Engineer: The target is translation initiation factor IF-3 from Acholeplasmataceae, possibly just one domain of it.

Target sequence: MEVLFIKNLNSKNENLVNEDIPFPKVLTIDANGDALGVLPTQEAVQKAYEAGYDLVCVAPQAKIPVCRFMDYAKYRYEQKKRAKDAKKNQKTITVKEIRLTPVMDTNDLNVRIKQGKEFLASGYKVKLTLNYRSRRMLATQGFDLTMINRYIEAVKEEAIVESEPKVDGRSATAILRPK

Starting minibinder: SFRDMLERYKEALDFLREVFLKLLREAIENGKVNFEKFELVRDSMEDVLENLLEKIKEYEESQ

Analyst: All structures and binding outcomes here are computed predictions, not experimental measurements.

Engineer: The first round makes p.Arg8Gln and p.Lys22Ile in the binder. What happens?

Analyst: The calculation strongly disfavors it and cannot place it reliably. Binder Arg8 only grazed the target, but Lys22 formed a salt bridge with target Asp34. Isoleucine cannot pair with that charge, which may contribute.

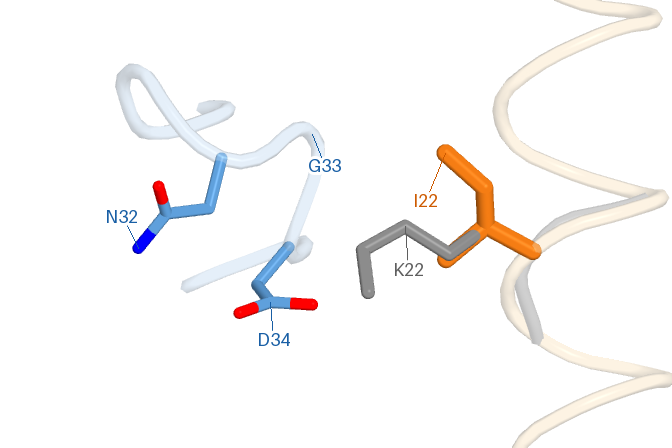
p.Lys22Ile overlaid on the earlier pose near target Asn32, Gly33 and Asp34, with the old side chain gray, the new one orange and target residues blue. The close-ups each come from a single predicted structure, whose polar contacts are dashed; the discussion ignores those that don't recur across predictions.

Engineer: What about p.Ser44Ala and p.Asn51Asp, both in helix 2?

Analyst: Predicted affinity increases, so this becomes the parent for further substitutions. Ala44 lightly touches target Leu27, Ala62 and Val66, and Asp51 lies against target Gln61, much as before. Binder Lys22 gains a hydrogen bond to target Asn32's backbone. Alanine may suit those nonpolar neighbors and steady the helix, but neither substitution is isolated.

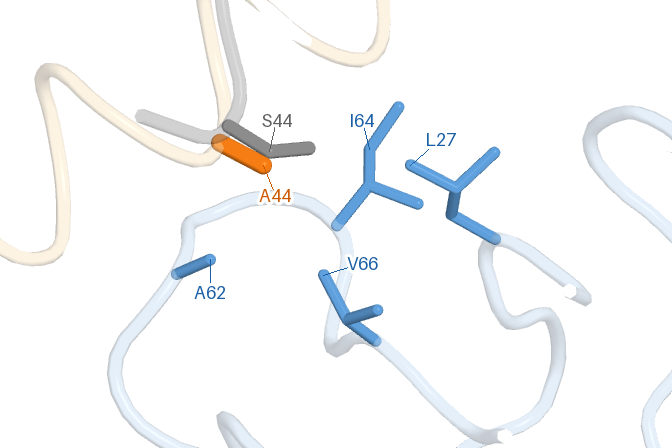
p.Ser44Ala with target Leu27, Ala62, Ile64 and Val66.

Engineer: Next come p.Glu11Tyr, p.Lys22Arg, p.Ala44Asp and p.Asp51Asn.

Analyst: They rank far worse than the parent, with no dependable binding arrangement. Binder Glu11's hydrogen bond to target Tyr75 is at stake, and Asp44 would put a charge beside target Leu27 and Val66. Burying that charge could be costly.

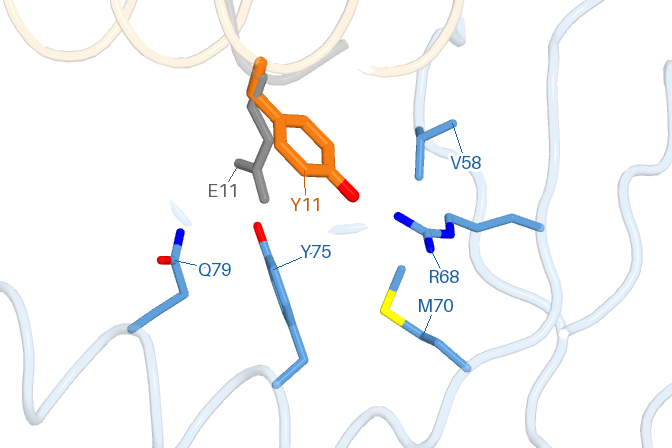
p.Glu11Tyr overlaid on the earlier pose near target Val58, Arg68, Met70 and Tyr75.

Engineer: And p.Tyr9Phe, p.Leu40Tyr, p.Asp47Leu and p.Val48Tyr?

Analyst: This is expected to be a much weaker binder, and its placement is uncertain. In the parent, Tyr9 and Val48 meet target Gln61, Leu40 rests on target Leu27 and Val38, and Asp47 hydrogen-bonds to target Lys63's backbone. The new tyrosines may crowd their sites, and leucine's side chain cannot make that bond.

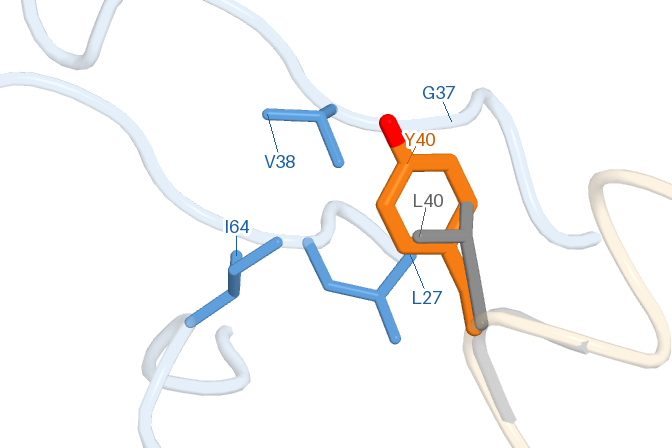
p.Leu40Tyr overlaid on the earlier pose near target Leu27, Gly37, Val38 and Ile64.

Engineer: How do p.Asp4Ser, p.Glu11Tyr, p.Glu26Ala and p.Asp47Asn fare?

Analyst: Predicted affinity decreases. Binder Tyr11 reaches target Val58, Met70 and Tyr75 and hydrogen-bonds to Arg68, while Ala26 removes a negative charge near target Asp34. However, binder Asn47 loses the hold on target Lys63, which may outweigh those apparent gains. Ser4 makes no lasting contact.

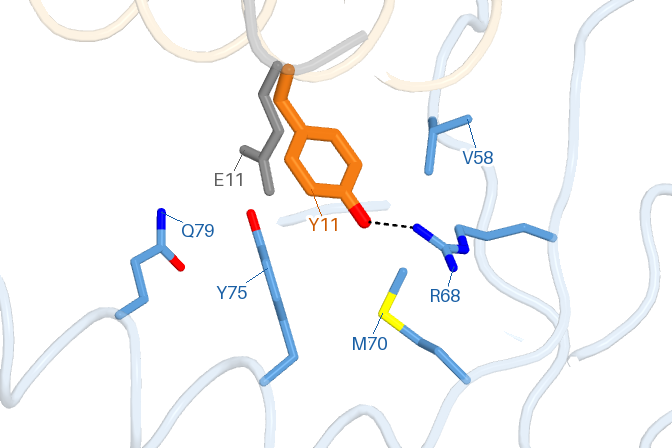
p.Glu11Tyr with target Val58, Arg68, Met70 and Tyr75.

Engineer: The next round combines p.Asp4Asn, p.Phe15Arg, p.Glu26Lys and p.Lys37Arg.

Analyst: It ranks far worse, and no reliable complex emerges. Binder Phe15 covered target Ile29, Val58 and Arg68, so arginine would bring positive charge to a greasy patch beside another arginine. That is a plausible cause, though binder Lys37's hydrogen bond to target Ala35's backbone could also be disturbed.

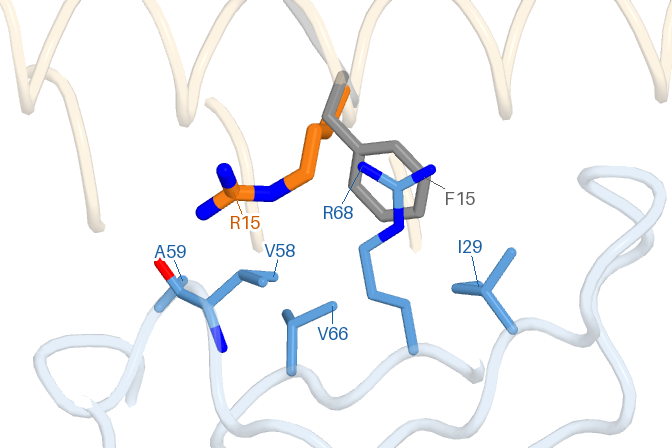
p.Phe15Arg overlaid on the earlier pose near target Ile29, Val58, Val66 and Arg68.

Engineer: What of p.Tyr9His, p.Glu11Val, p.Phe15Ile and p.Val19Ala, all in helix 1?

Analyst: This variant is predicted to bind more tightly and becomes the parent. His9 now hydrogen-bonds to target Gln61, though binder Val48 loses contact there. Val11 keeps only its packing against target Tyr75, Ile15 covers the same patch as phenylalanine, and Ala19 just brushes target Ile29 and Gly33. Smaller side chains may seat the helix better, but the credit belongs to the set.

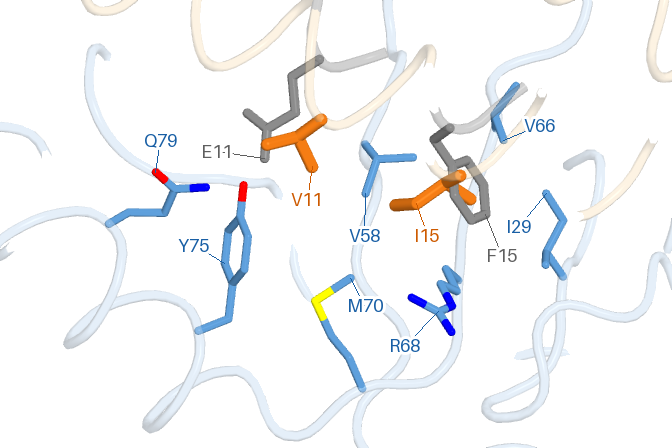
p.Phe15Ile and p.Glu11Val with target Ile29, Val58, Arg68 and Tyr75.

Engineer: From there, p.Arg3Glu, p.Arg8Ala, p.Ala44Ser and p.Asp47Tyr?

Analyst: Binding is predicted to be much weaker. Binder Tyr47 still meets target Ala62 and Lys63, but lacks aspartate's hydrogen bond and salt bridge to that lysine, a likely cost. Binder Glu3 loses arginine's contact with target Ala86, while Ala8 and Ser44 make only glancing contacts.

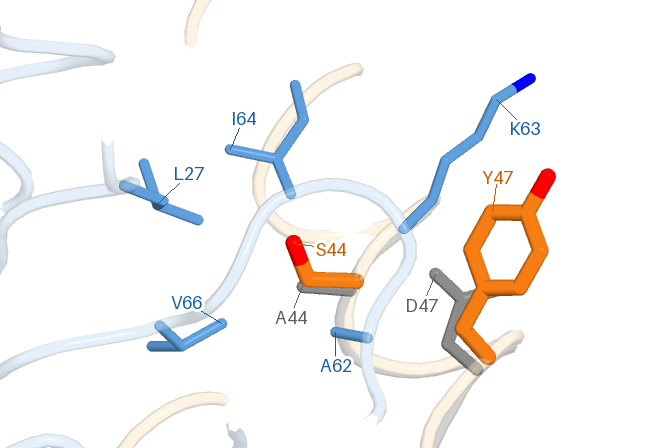
p.Asp47Tyr and p.Ala44Ser with target Leu27, Ala62, Lys63, Ile64 and Val66.

Engineer: Then p.Arg8His with p.Ala12Arg?

Analyst: The pair ranks worse. Both positions previously skimmed the target; now His8 hydrogen-bonds to target Asn13, and Arg12 to target Val58's backbone. Yet binder His9 loses its bond to target Gln61, perhaps because the larger residue at position 12 nudges the helix.

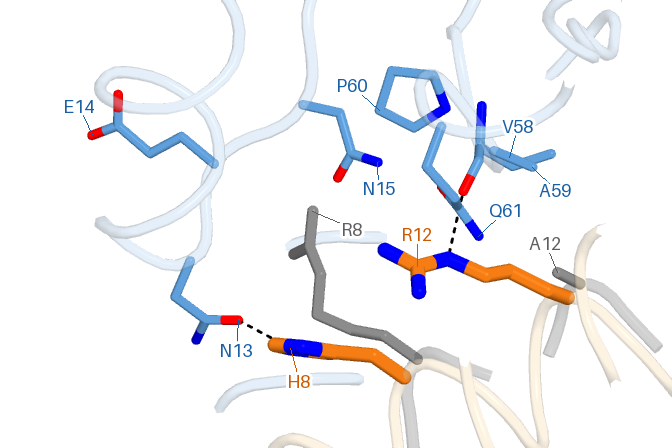
p.Arg8His and p.Ala12Arg with target Asn13, Val58, Ala59 and Gln61.

Engineer: How about p.Ala12Asp and p.Glu18Phe?

Analyst: Predicted affinity drops sharply. Binder Asp12 presses against target Ala59, and Phe18 against target Gly33, where the old contacts were faint. The bond from binder His9 to target Gln61 disappears again, suggesting little room beyond alanine at position 12, though Phe18 may share responsibility.

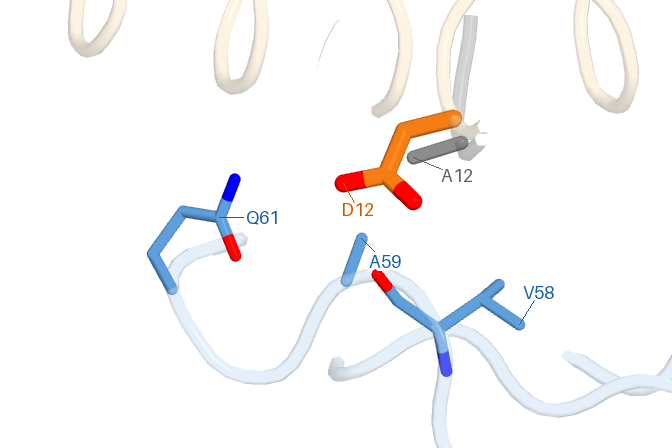
p.Ala12Asp with target Val58, Ala59 and Gln61.

Engineer: What do p.Lys22Met and p.Ala44Leu do?

Analyst: They are strongly disfavored by the calculation, and the binder docks differently. Met22 lies by target Gln61 and Ala62, away from lysine's partners Asn32 and Asp34, while binder Leu44 meets target Ile29 and Arg68. Losing the salt bridge, overfilling alanine's site, or both could explain the move.

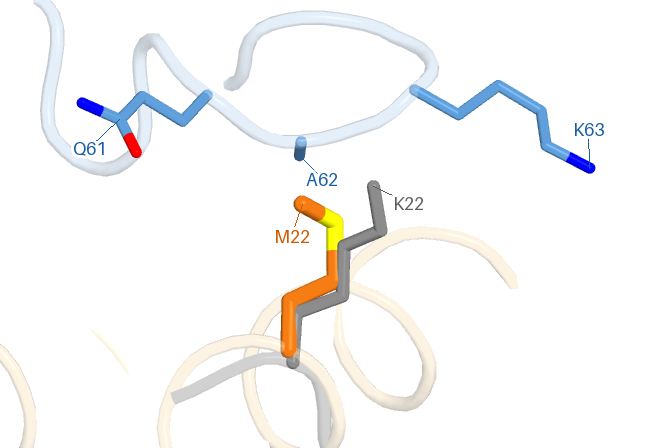
p.Lys22Met with the old binder overlaid on the new pose, near target Gln61, Ala62 and Lys63.

Engineer: Next are p.Leu16Phe, p.Glu18Gln, p.Leu40Ser and p.Asp51Glu.

Analyst: The result ranks far worse. Binder Ser40 keeps target Leu27 but loses Val38, probably leaving that nonpolar surface poorly covered. Phe16 still meets target Val66, and Gln18 remains peripheral. Binder Glu51 gains a hydrogen bond to target Gln61 as His9 loses its own, and binder Asp47 no longer nestles against target Lys63.

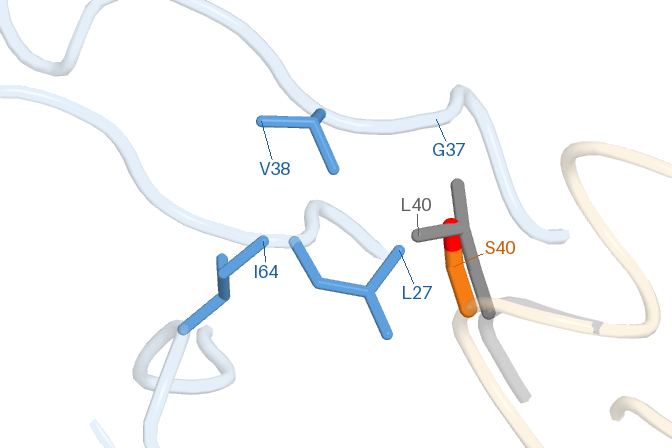
p.Leu40Ser with target Leu27, Gly37, Val38 and Ile64.

Engineer: And p.Arg3Lys, p.Ala19Gly, p.Lys22Arg and p.Asp51Lys?

Analyst: A weaker binder is expected. Arg22 preserves lysine's bonds to target Asn32 and Asp34, and Lys51 still meets target Gln61. But binder Gly19 loses target Ile29, Lys3 loosens on target Ala86, and Val11 leaves target Tyr75. Thinner packing and glycine's tendency to destabilize helices may both matter.

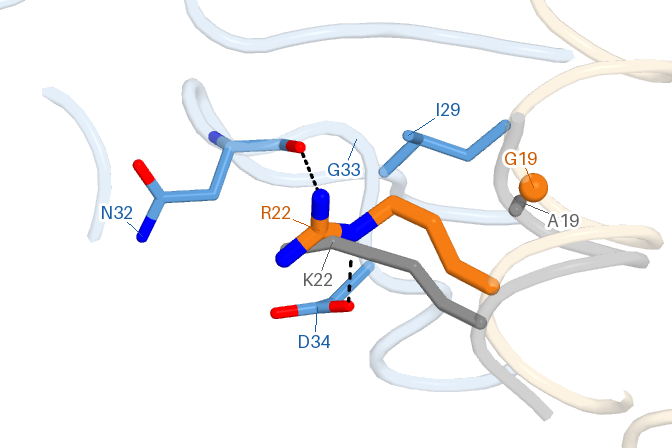
p.Lys22Arg and p.Ala19Gly with target Ile29, Asn32, Gly33 and Asp34.

Engineer: What follows from p.Arg3Ile, p.Val11Ser, p.Ala12Arg and p.Lys37Tyr?

Analyst: Predicted affinity falls steeply. Binder Ile3 extends to target Lys87 and Gln90, Ser11 hydrogen-bonds to target Arg82, and Arg12 leans on target Val58. Binder Tyr37, however, lacks the bond to target Ala35's backbone. Binder His9, Ile15 and Leu40 also lose target Gln61, Ile29 and Val38, respectively. Peripheral gains apparently cannot replace central contacts.

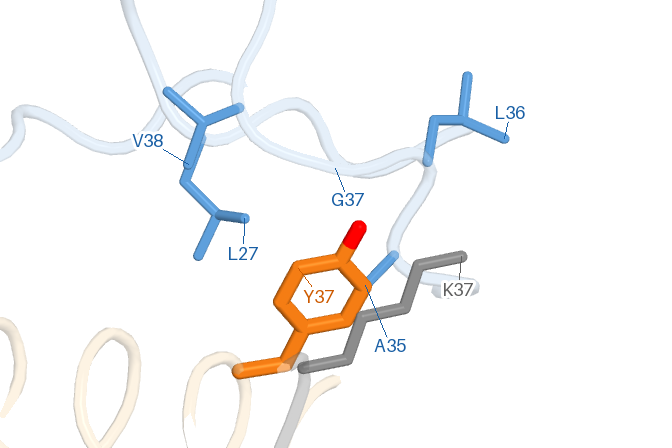
p.Lys37Tyr with target Ala35, Leu36, Gly37 and Val38.

Engineer: How does p.Ile15Phe fare with p.Ala19Val, p.Val33Pro and p.Asp51Asn?

Analyst: The set ranks worse. Binder Phe15, Val19 and Asn51 restore their starting contacts, and Pro33, in the loop, stays clear of the target. Binder Val11 loses target Tyr75, and Lys22 loses its bond to target Asn32. Extra bulk may shift helix 1, though no single cause is established.

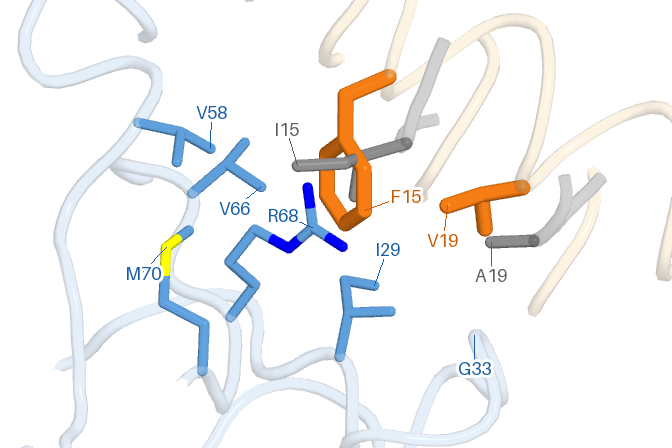
p.Ile15Phe and p.Ala19Val with target Ile29, Gly33, Val58 and Arg68.

Engineer: Which design is best overall?

Analyst: The round seven parent, carrying p.Tyr9His, p.Glu11Val, p.Phe15Ile, p.Val19Ala, p.Ser44Ala and p.Asn51Asp. It ranks far better than the start, with a confidently predicted interface.

Final sequence: SFRDMLERHKVALDILREAFLKLLREAIENGKVNFEKFELVRDAMEDVLEDLLEKIKEYEESQ

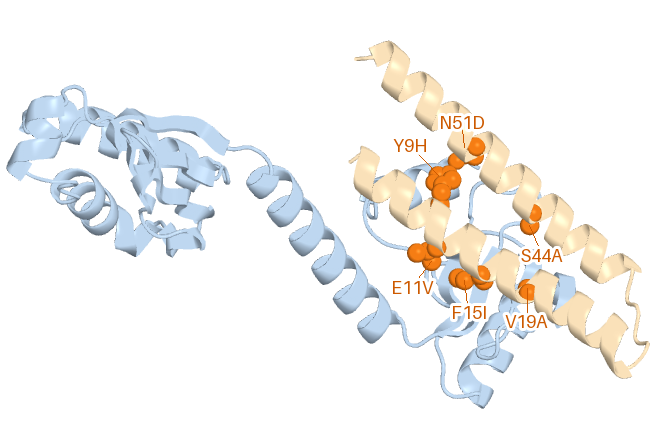
The final complex, with the target pale blue, the binder pale orange and side chains that differ from the start as orange spheres.

Engineer: What does this target want from a binder?

Analyst: The predictions favor a compact nonpolar center: binder Ile15 on target Ile29 and Val58, Leu16 on target Val66, Leu40 on target Leu27 and Val38, and Val11 on target Tyr75. Alanine suits binder positions 12, 19 and 44.

Around that center, they favor a positive residue at binder position 22 for target Asp34, and Asp47 for target Lys63. Binder Lys37 bonds to target Ala35's backbone, His9 and Asp51 meet target Gln61, and Arg3 and Glu7 reach target Ala86 and Arg82.

They disfavor charge at binder position 15, bulk or charge at 12 and 44, losing the charge pairs at 22 and 47, and trading central packing for edge contacts. Because substitutions always came in groups, each preference remains an inference.